# Minibinder design against a Methanosarcinales lipoate--protein ligase

Target, lipoate--protein ligase from Methanosarcinales (possibly one domain of it): MSRRIGLYKSRGGLIRCEVTLDRDRIRDIILSGDFFLYPEDALIHVTDALYGLSIRSREALVRAIENVYAEYGIISPGCEPADFVSAIRDAIKEENEGVTGEWMSGV

Starting minibinder, 92 residues: GKENLKKAIKLLFKGNLSKEDSKELTELLAESGDTKAEIKILEFLDKKFNGAEDWAREQIAKSGDENAKKFLVILEKKHKIVKEALEKAKNQ

In silico complex, binder last:
Amino acid sequence: MSRRIGLYKSRGGLIRCEVTLDRDRIRDIILSGDFFLYPEDALIHVTDALYGLSIRSREALVRAIENVYAEYGIISPGCEPADFVSAIRDAIKEENEGVTGEWMSGV
Amino acid sequence: GKENLKKAIKLLFKGNLSKEDSKELTELLAESGDTKAEIKILEFLDKKFNGAEDWAREQIAKSGDENAKKFLVILEKKHKIVKEALEKAKNQ
């Protein structure tokens, strides 16, 4: 069982994603961080909407969260559905020695 | 100290504030701010609440969003507790 961790700094706070995949589909996901999310159960609704979805389509992931936002009237100062997906995509990108190193090779 | 502040942070970022949460938050933060690091964390929290409140007030002004109104009430209650803890810590 391989857990992947991603981070994304939204305007409203750091979003941490811990995800496990079954092939290209989300098997389990935990979102956490120092961001505000209202109402009380909003985060549960977001993660419930993501279970079983394919990670191949950024748009589908964003739309799933957008639908939950609309359904439950979720508000999150400085955080948008796309920000959570950015944390998920950070968690699932494979760190190839050359690819990630290329982005940071100026060190 | 540090464990109390970690627990307080969890209550601060929850989407609600029960009467029990408010009491626990007050107790946890009353024991915080004994170190420069804890004061810095309280200052960070104060800024976070200011930003979230500004955002909520903007939504209310633009659209009268009812959830933003409810959230602002919660934010202001939590923020008052943080402000009181920060002021106490600065006066030690």
């Amino acid at each position: 069982m391989s857990r992947r961790i991603g981070l994304y700094k939204s305007r409203g706070g750091l979003i941490r994603c811990e995800v496990t995949l079954d092939r290209d589909r989300i098997r389990d996901i935990i979102l956490s961080g120092d961001f505000f999310l209202y109402p009380e159960d909003a985060l549960i609704h977001v993660t419930d909407a993501l279970y079983g979805l394919s990670i191949r389509s950024r748009e589908a992931l964003v739309r799933a969260i957008e639908n939950v936002y609309a359904e439950y009237g979720i508000i999150s100062p400085g955080c948008e559905p796309a920000d959570f997906v950015s944390a998920i995509r950070d968690a699932i990108k494979e760190e190839n020695e050359g690819v990630t190193g290329e982005w940071m090779s100026g060190v | 100290g540090k464990e109390n502040l970690k627990k307080a942070i969890k209550l601060l970022f929850k989407g609600n504030l029960s009467k029990e949460d408010s009491k626990e938050l007050t107790e946890l933060l009353a024991e915080s701010g004994d170190t420069k690091a804890e004061i810095k964390i309280l200052e960070f929290l104060d800024k976070k609440f200011n930003g979230a409140e500004d955002w909520a007030r903007e939504q209310i002004a633009k659209s009268g969003d009812e959830n933003a109104k409810k959230f602002l009430v919660i934010l202001e209650k939590k923020h008052k507790i943080v402000k009181e803890a920060l002021e106490k810590a600065k006066n030690q």

The site is mostly loop, built around target residues D34 to D41 and G73 to P77. At the start, binder F13, F49, A52, F71 and L75 surround target F36, while binder N67, K70, F71 and I74 meet target Y38. Binder W55 lies against target I75 and P77, and binder K48 and N16 reach the acidic target residues D34 and E40, respectively.

All structures here are computed, and every verdict on binding rests on a predicted score for the interface, not a measurement. Each step alters the template, meaning the best design so far, and is compared with it. Substitutions always name binder residues.

1. L12F + G15R is predicted to bind worse. Phenylalanine at 12 only grazes target F36, as leucine does. Arginine at 15 rests on target E40, replacing glycine's faint contacts along target L37 to E40. Despite the complementary charges, no salt bridge appears, and the contacts offer no clear cause for the decline.

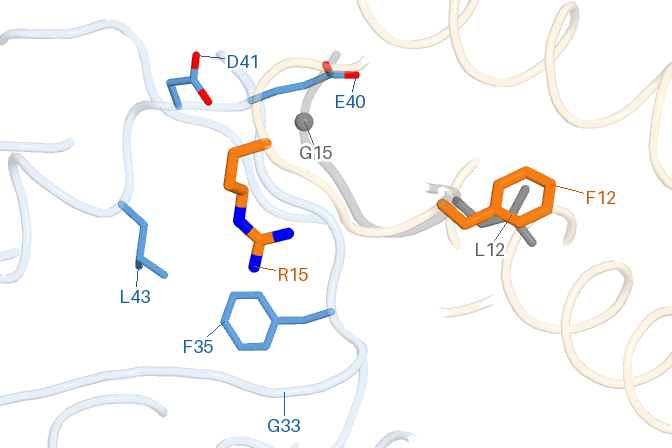
G15R and L12F near target F35, E40 and D41, with the old binder overlaid on the new pose, old side chains gray, new ones orange and target residues blue. In every panel, a dashed line is a polar contact in that particular model; the discussion ignores those that don't recur across predictions.

2. K14E + A52L is strongly disfavored by the calculation, which finds no reliable placement for the binder. Binder K14 has no steady partner in the template, whereas A52 sits against target F36 and P77. Leucine may be too large for that space.

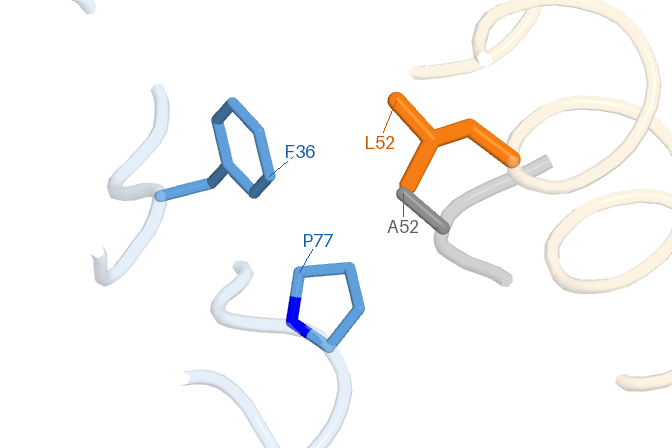
A52L beside target F36 and P77.

3. D65S + F71M is superior by the score and becomes the template. Position 65 makes no steady target contact either way. Methionine keeps the ring's contacts with target F36, Y38, I75 and P77 and adds L37, suggesting that a flexible chain fits this hydrophobic patch better, though neither substitution is tested alone. Binder I74 also gains contact with target E40, while binder N16 loses its hydrogen bond to it.

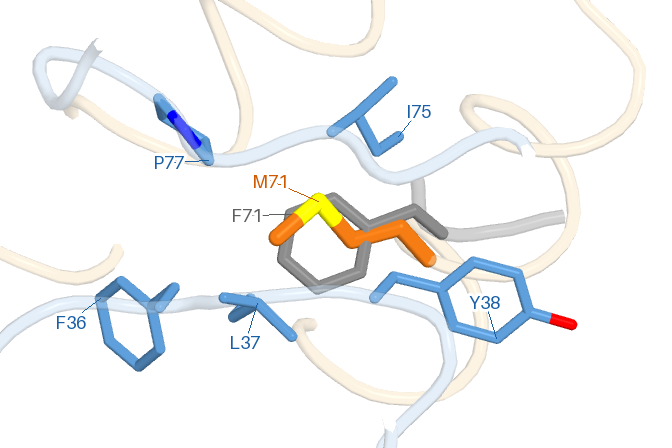
F71M among target F36, L37, Y38, I75 and P77.

4. G15K + A68L is computed to be highly unfavorable. Both positions go from glancing to closer contact: lysine hydrogen-bonds to the backbone of target F35, and leucine presses on target I75. However, binder M71 loses target L37, and binder N67 loses its hydrogen bond to the target G73 backbone. The added bulk may displace useful interactions.

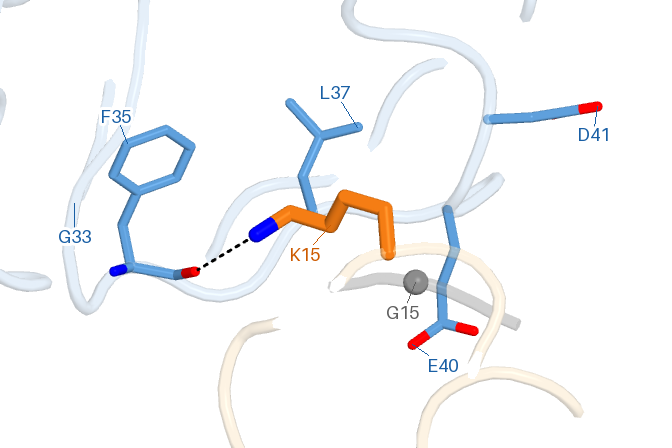
G15K near target G33, F35, L37, E40 and D41.

5. With N67L + I74H, predicted binding is far worse, and no dependable complex emerges. Leucine cannot make the side-chain hydrogen bond from binder N67 to the target G73 backbone. Histidine puts a polar ring where isoleucine meets target Y38 and E40. Either change could be responsible.

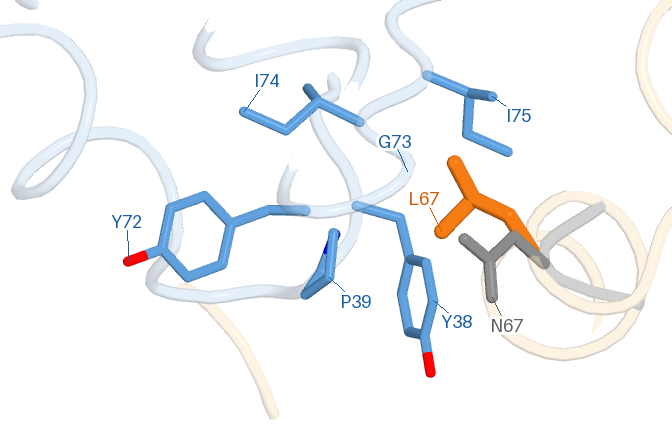
N67L overlaid on the template's pose, near target Y38, G73 and I75.

6. The calculation heavily disfavors A52R + A68T and leaves the binding mode unresolved. Binder A68 only brushes target I75, but A52 lies against target F36 and P77. Arginine, like leucine earlier, plausibly overfills that spot.

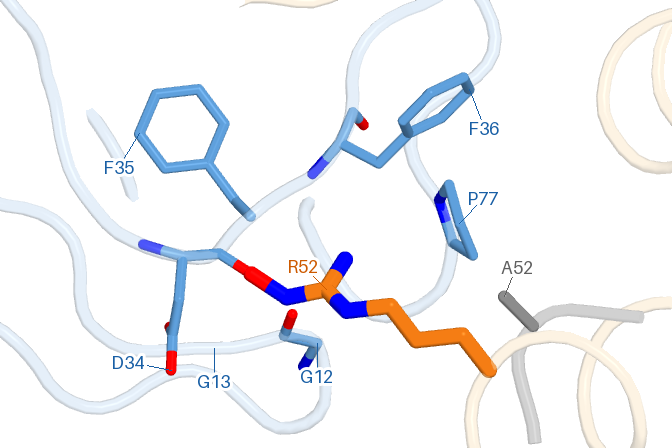
A52R near target D34, F35, F36 and P77.

7. F13H + N16D is inferior by the score. Histidine retains the contacts with target D34, F35 and F36 and adds a hydrogen bond to the D34 backbone. Aspartate loses asparagine's hydrogen bond to target D41 and most contact with E40, perhaps through charge repulsion. Binder K48 also loses its bond to target G12.

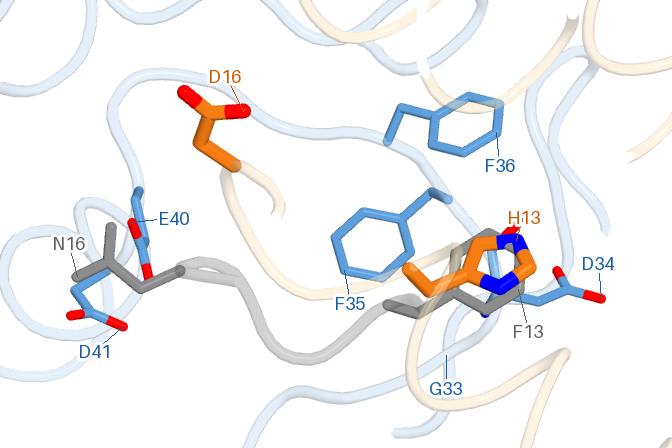
F13H and N16D with target D34, F35, F36, E40 and D41.

8. F13Y + N16Y is predicted to bind much worse. Tyrosine at 13 preserves phenylalanine's contacts. Tyrosine at 16 still meets target E40 but lacks the hydrogen bond to D41, and binder I74 parts from target E40. These modest differences hardly explain so large a drop.

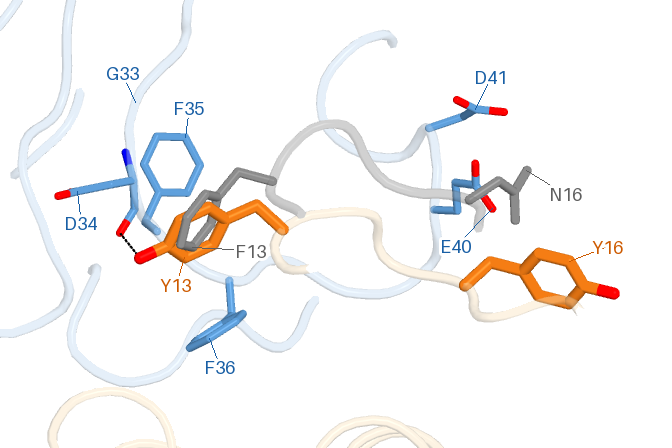
F13Y and N16Y with target D34, F35, F36, E40 and D41.

9. N16V + K70L is far inferior by the score. Valine cannot replace asparagine's hydrogen bond to target D41 and scarcely reaches E40. Leucine keeps lysine's contact with target Y38 but removes a positive charge, which may matter near this acidic loop.

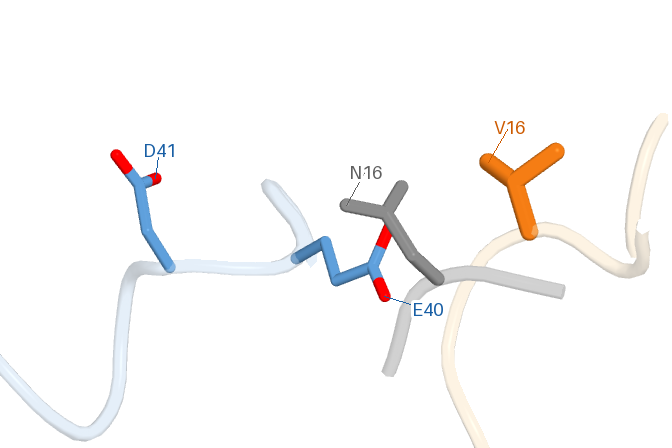
N16V beside target E40 and D41.

10. K70T + L75F is computed to be very unfavorable, with no trustworthy pose. In the template, binder K70 lies against target Y38 and binder L75 against target F36. Threonine may be too short for the first contact, or phenylalanine too bulky for the second.

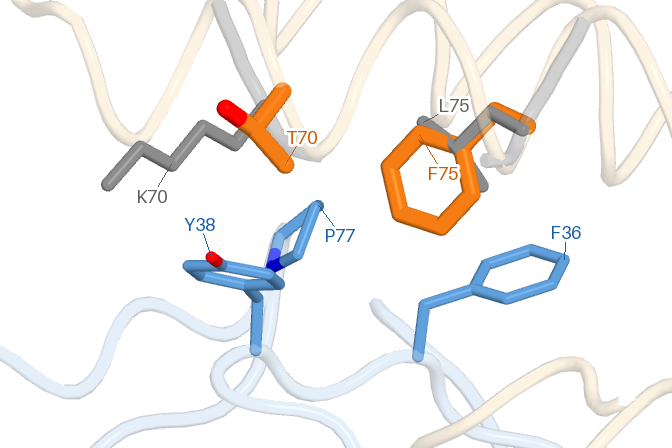
L75F and K70T overlaid on the template's pose, with target F36, Y38 and P77.

11. G15N + K70V is sharply disfavored by the calculation. Asparagine replaces glycine's faint contacts with hydrogen bonds to the backbone of target L37 and E40, and valine still touches target Y38. Binder I74 loses target E40, but the contacts do not account for the result: extra hydrogen bonds need not improve a prediction.

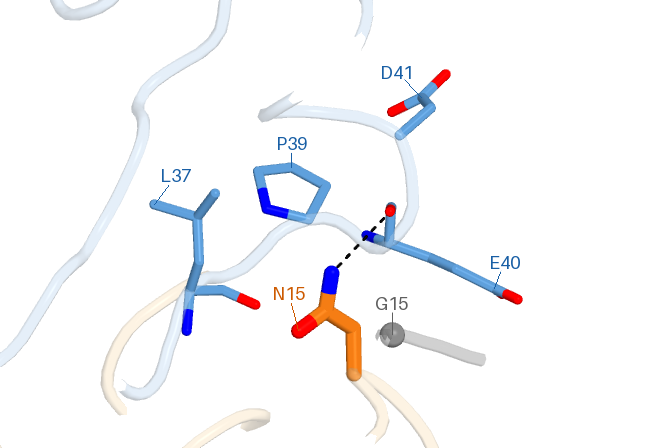
G15N near target L37, P39, E40 and D41.

12. For F13W + K70E, predicted binding is far worse and the binder's placement is uncertain. Tryptophan enlarges a ring that lies against target D34 to F36. Glutamate reverses the charge beside target Y38 and might be repelled by the nearby acidic residues.

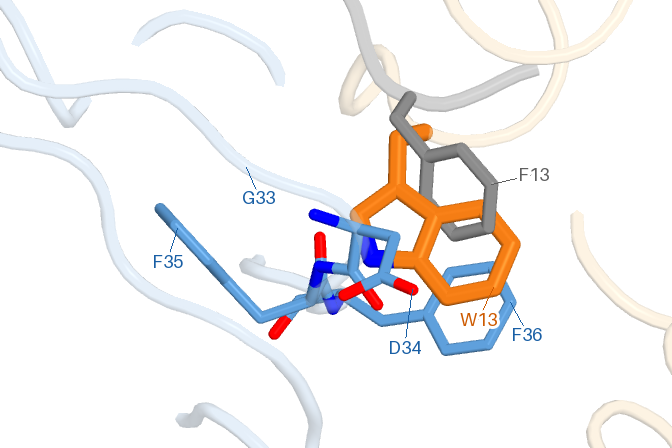
F13W overlaid on the template's pose, with target G33, D34, F35 and F36.

13. K6V + M71D is greatly inferior by the score and yields no credible complex. Binder K6 touches target V107 in the template, while M71 fills the hydrophobic patch around target F36 and Y38. Burying a short, charged aspartate there is probably costly.

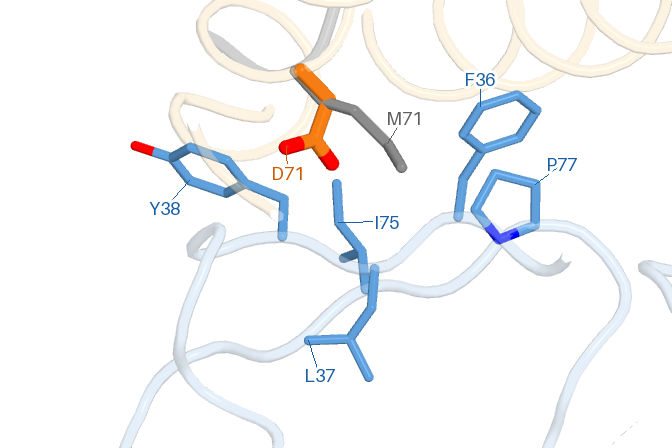
M71D overlaid on the template's pose, among target F36, L37, Y38, I75 and P77.

14. The calculation strongly disfavors N16K + M71V. The binder shifts, and valine keeps target Y38 and I75 but loses F36, L37 and P77, suggesting that position 71 needs reach as well as hydrophobicity. Lysine gives up asparagine's hydrogen bond to target D41 and only skims E40.

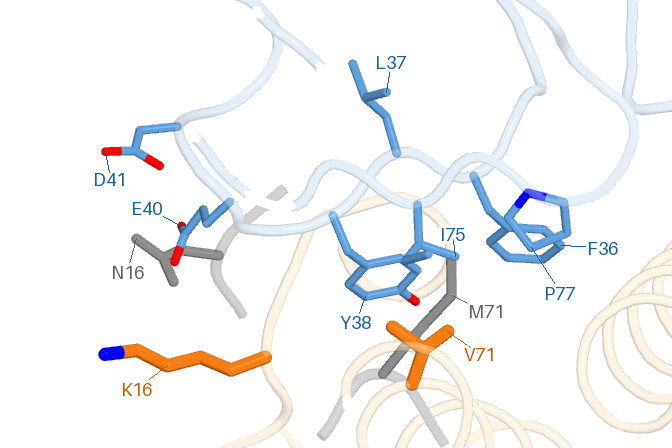
M71V and N16K with target F36, Y38, E40, D41, I75 and P77.

15. K48R + I74V is predicted to bind far worse. Arginine keeps the hydrogen bonds to the backbone of target G12 and D34, trading packing against D34 for a salt bridge. Valine retains target E40 but loses Y38. Lost packing may explain why two conservative changes cost so much.

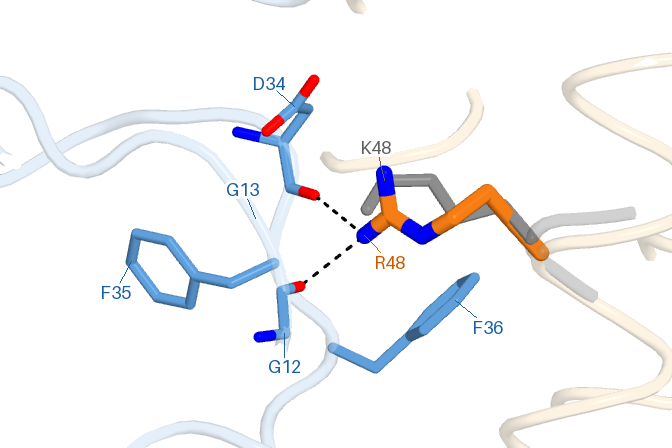
K48R near target G12, G13, D34, F35 and F36.

16. E20L + L25M is strongly favored by the calculation and becomes the template. Neither position has a steady target contact before or after, but the pose shifts. Binder G15 forms a backbone-to-backbone hydrogen bond with target G33, binder N16 settles on target F35, and binder L17 on target D34, while binder F13 leaves target F35 and F36. The effect appears indirect, perhaps through reshaping of the loop after helix 1.

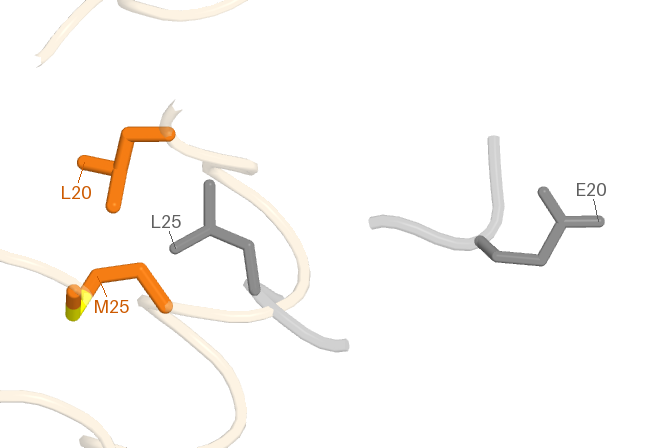
E20L and L25M, with the old binder overlaid on the new pose and no target residue near enough to draw.

17. N16S + M71Q is computed to be highly unfavorable. Serine maintains the contact with target F35, but glutamine keeps only target Y38 of methionine's partners, and binder N67 and K70 both lose that ring. Since glutamine resembles methionine in length, its polarity is a likely cause.

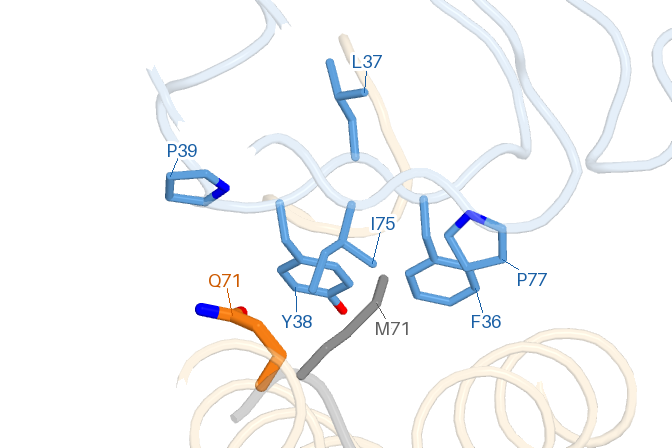
M71Q among target F36, L37, Y38, I75 and P77.

18. With G15A + M71K, the design is far inferior by the score and has no well-defined pose. Alanine may restrict the loop where glycine bonds to target G33, while lysine brings a charge into methionine's hydrophobic patch.

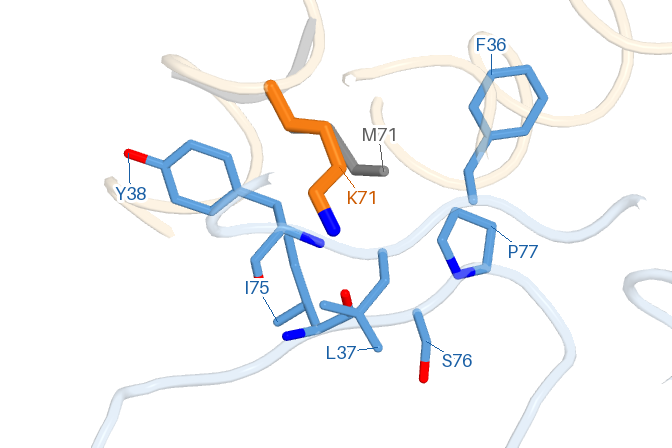
M71K overlaid on the template's pose, among target F36, L37, Y38, I75 and P77.

19. N67Q + E76T is roughly neutral by the score, so the template stays. Glutamine keeps target Y38 and exchanges the hydrogen bond to target G73 for contact with I75, possibly an even trade. Position 76 has no steady target contact in either form, and binder K48 loses a salt bridge with target D34.

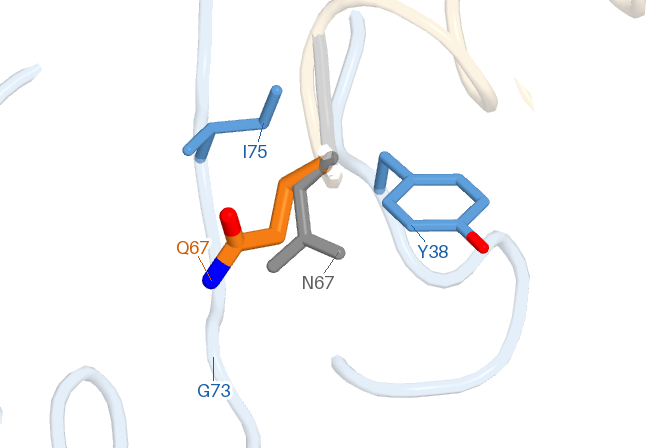
N67Q near target Y38, G73 and I75.

The best design carries E20L + L25M + D65S + F71M from steps 3 and 16. It is predicted to bind far better than the start, with a confidently modelled interface.

Final sequence: GKENLKKAIKLLFKGNLSKLDSKEMTELLAESGDTKAEIKILEFLDKKFNGAEDWAREQIAKSGSENAKKMLVILEKKHKIVKEALEKAKNQ

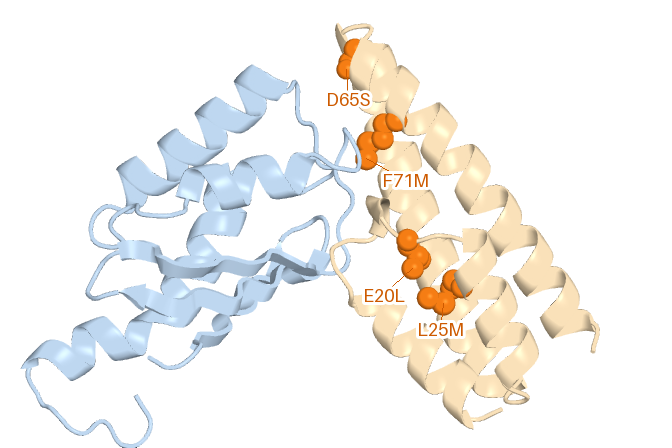
The final complex, with the target pale blue, the binder pale orange and side chains that differ from the start as orange spheres.

The predictions favor a hydrophobic face over target F36, L37, Y38, I75 and P77. Binder M71 spans this patch, supported by F49, A52, W55, I74 and L75, with N67 and K70 also against target Y38. Position 71 appears to need a long, nonpolar side chain and position 52 a small one, while 67 tolerates either amide.

Around that face, the favored design pairs backbones, binder G15 with target G33 and binder L17 with target F35, and binder S18 hydrogen-bonds to the target L37 backbone. Nonpolar residues at binder positions 20 and 25 seem to support this loop arrangement. Binder lysines 48, 78 and 19 form salt bridges with target D34, E40 and D41, respectively.

Because substitutions come in pairs, blame on any one is inferred. With that caution, the predictions favor keeping binder G15, N16 and K70, and avoiding bulk at 52 and short, polar or charged side chains at 71.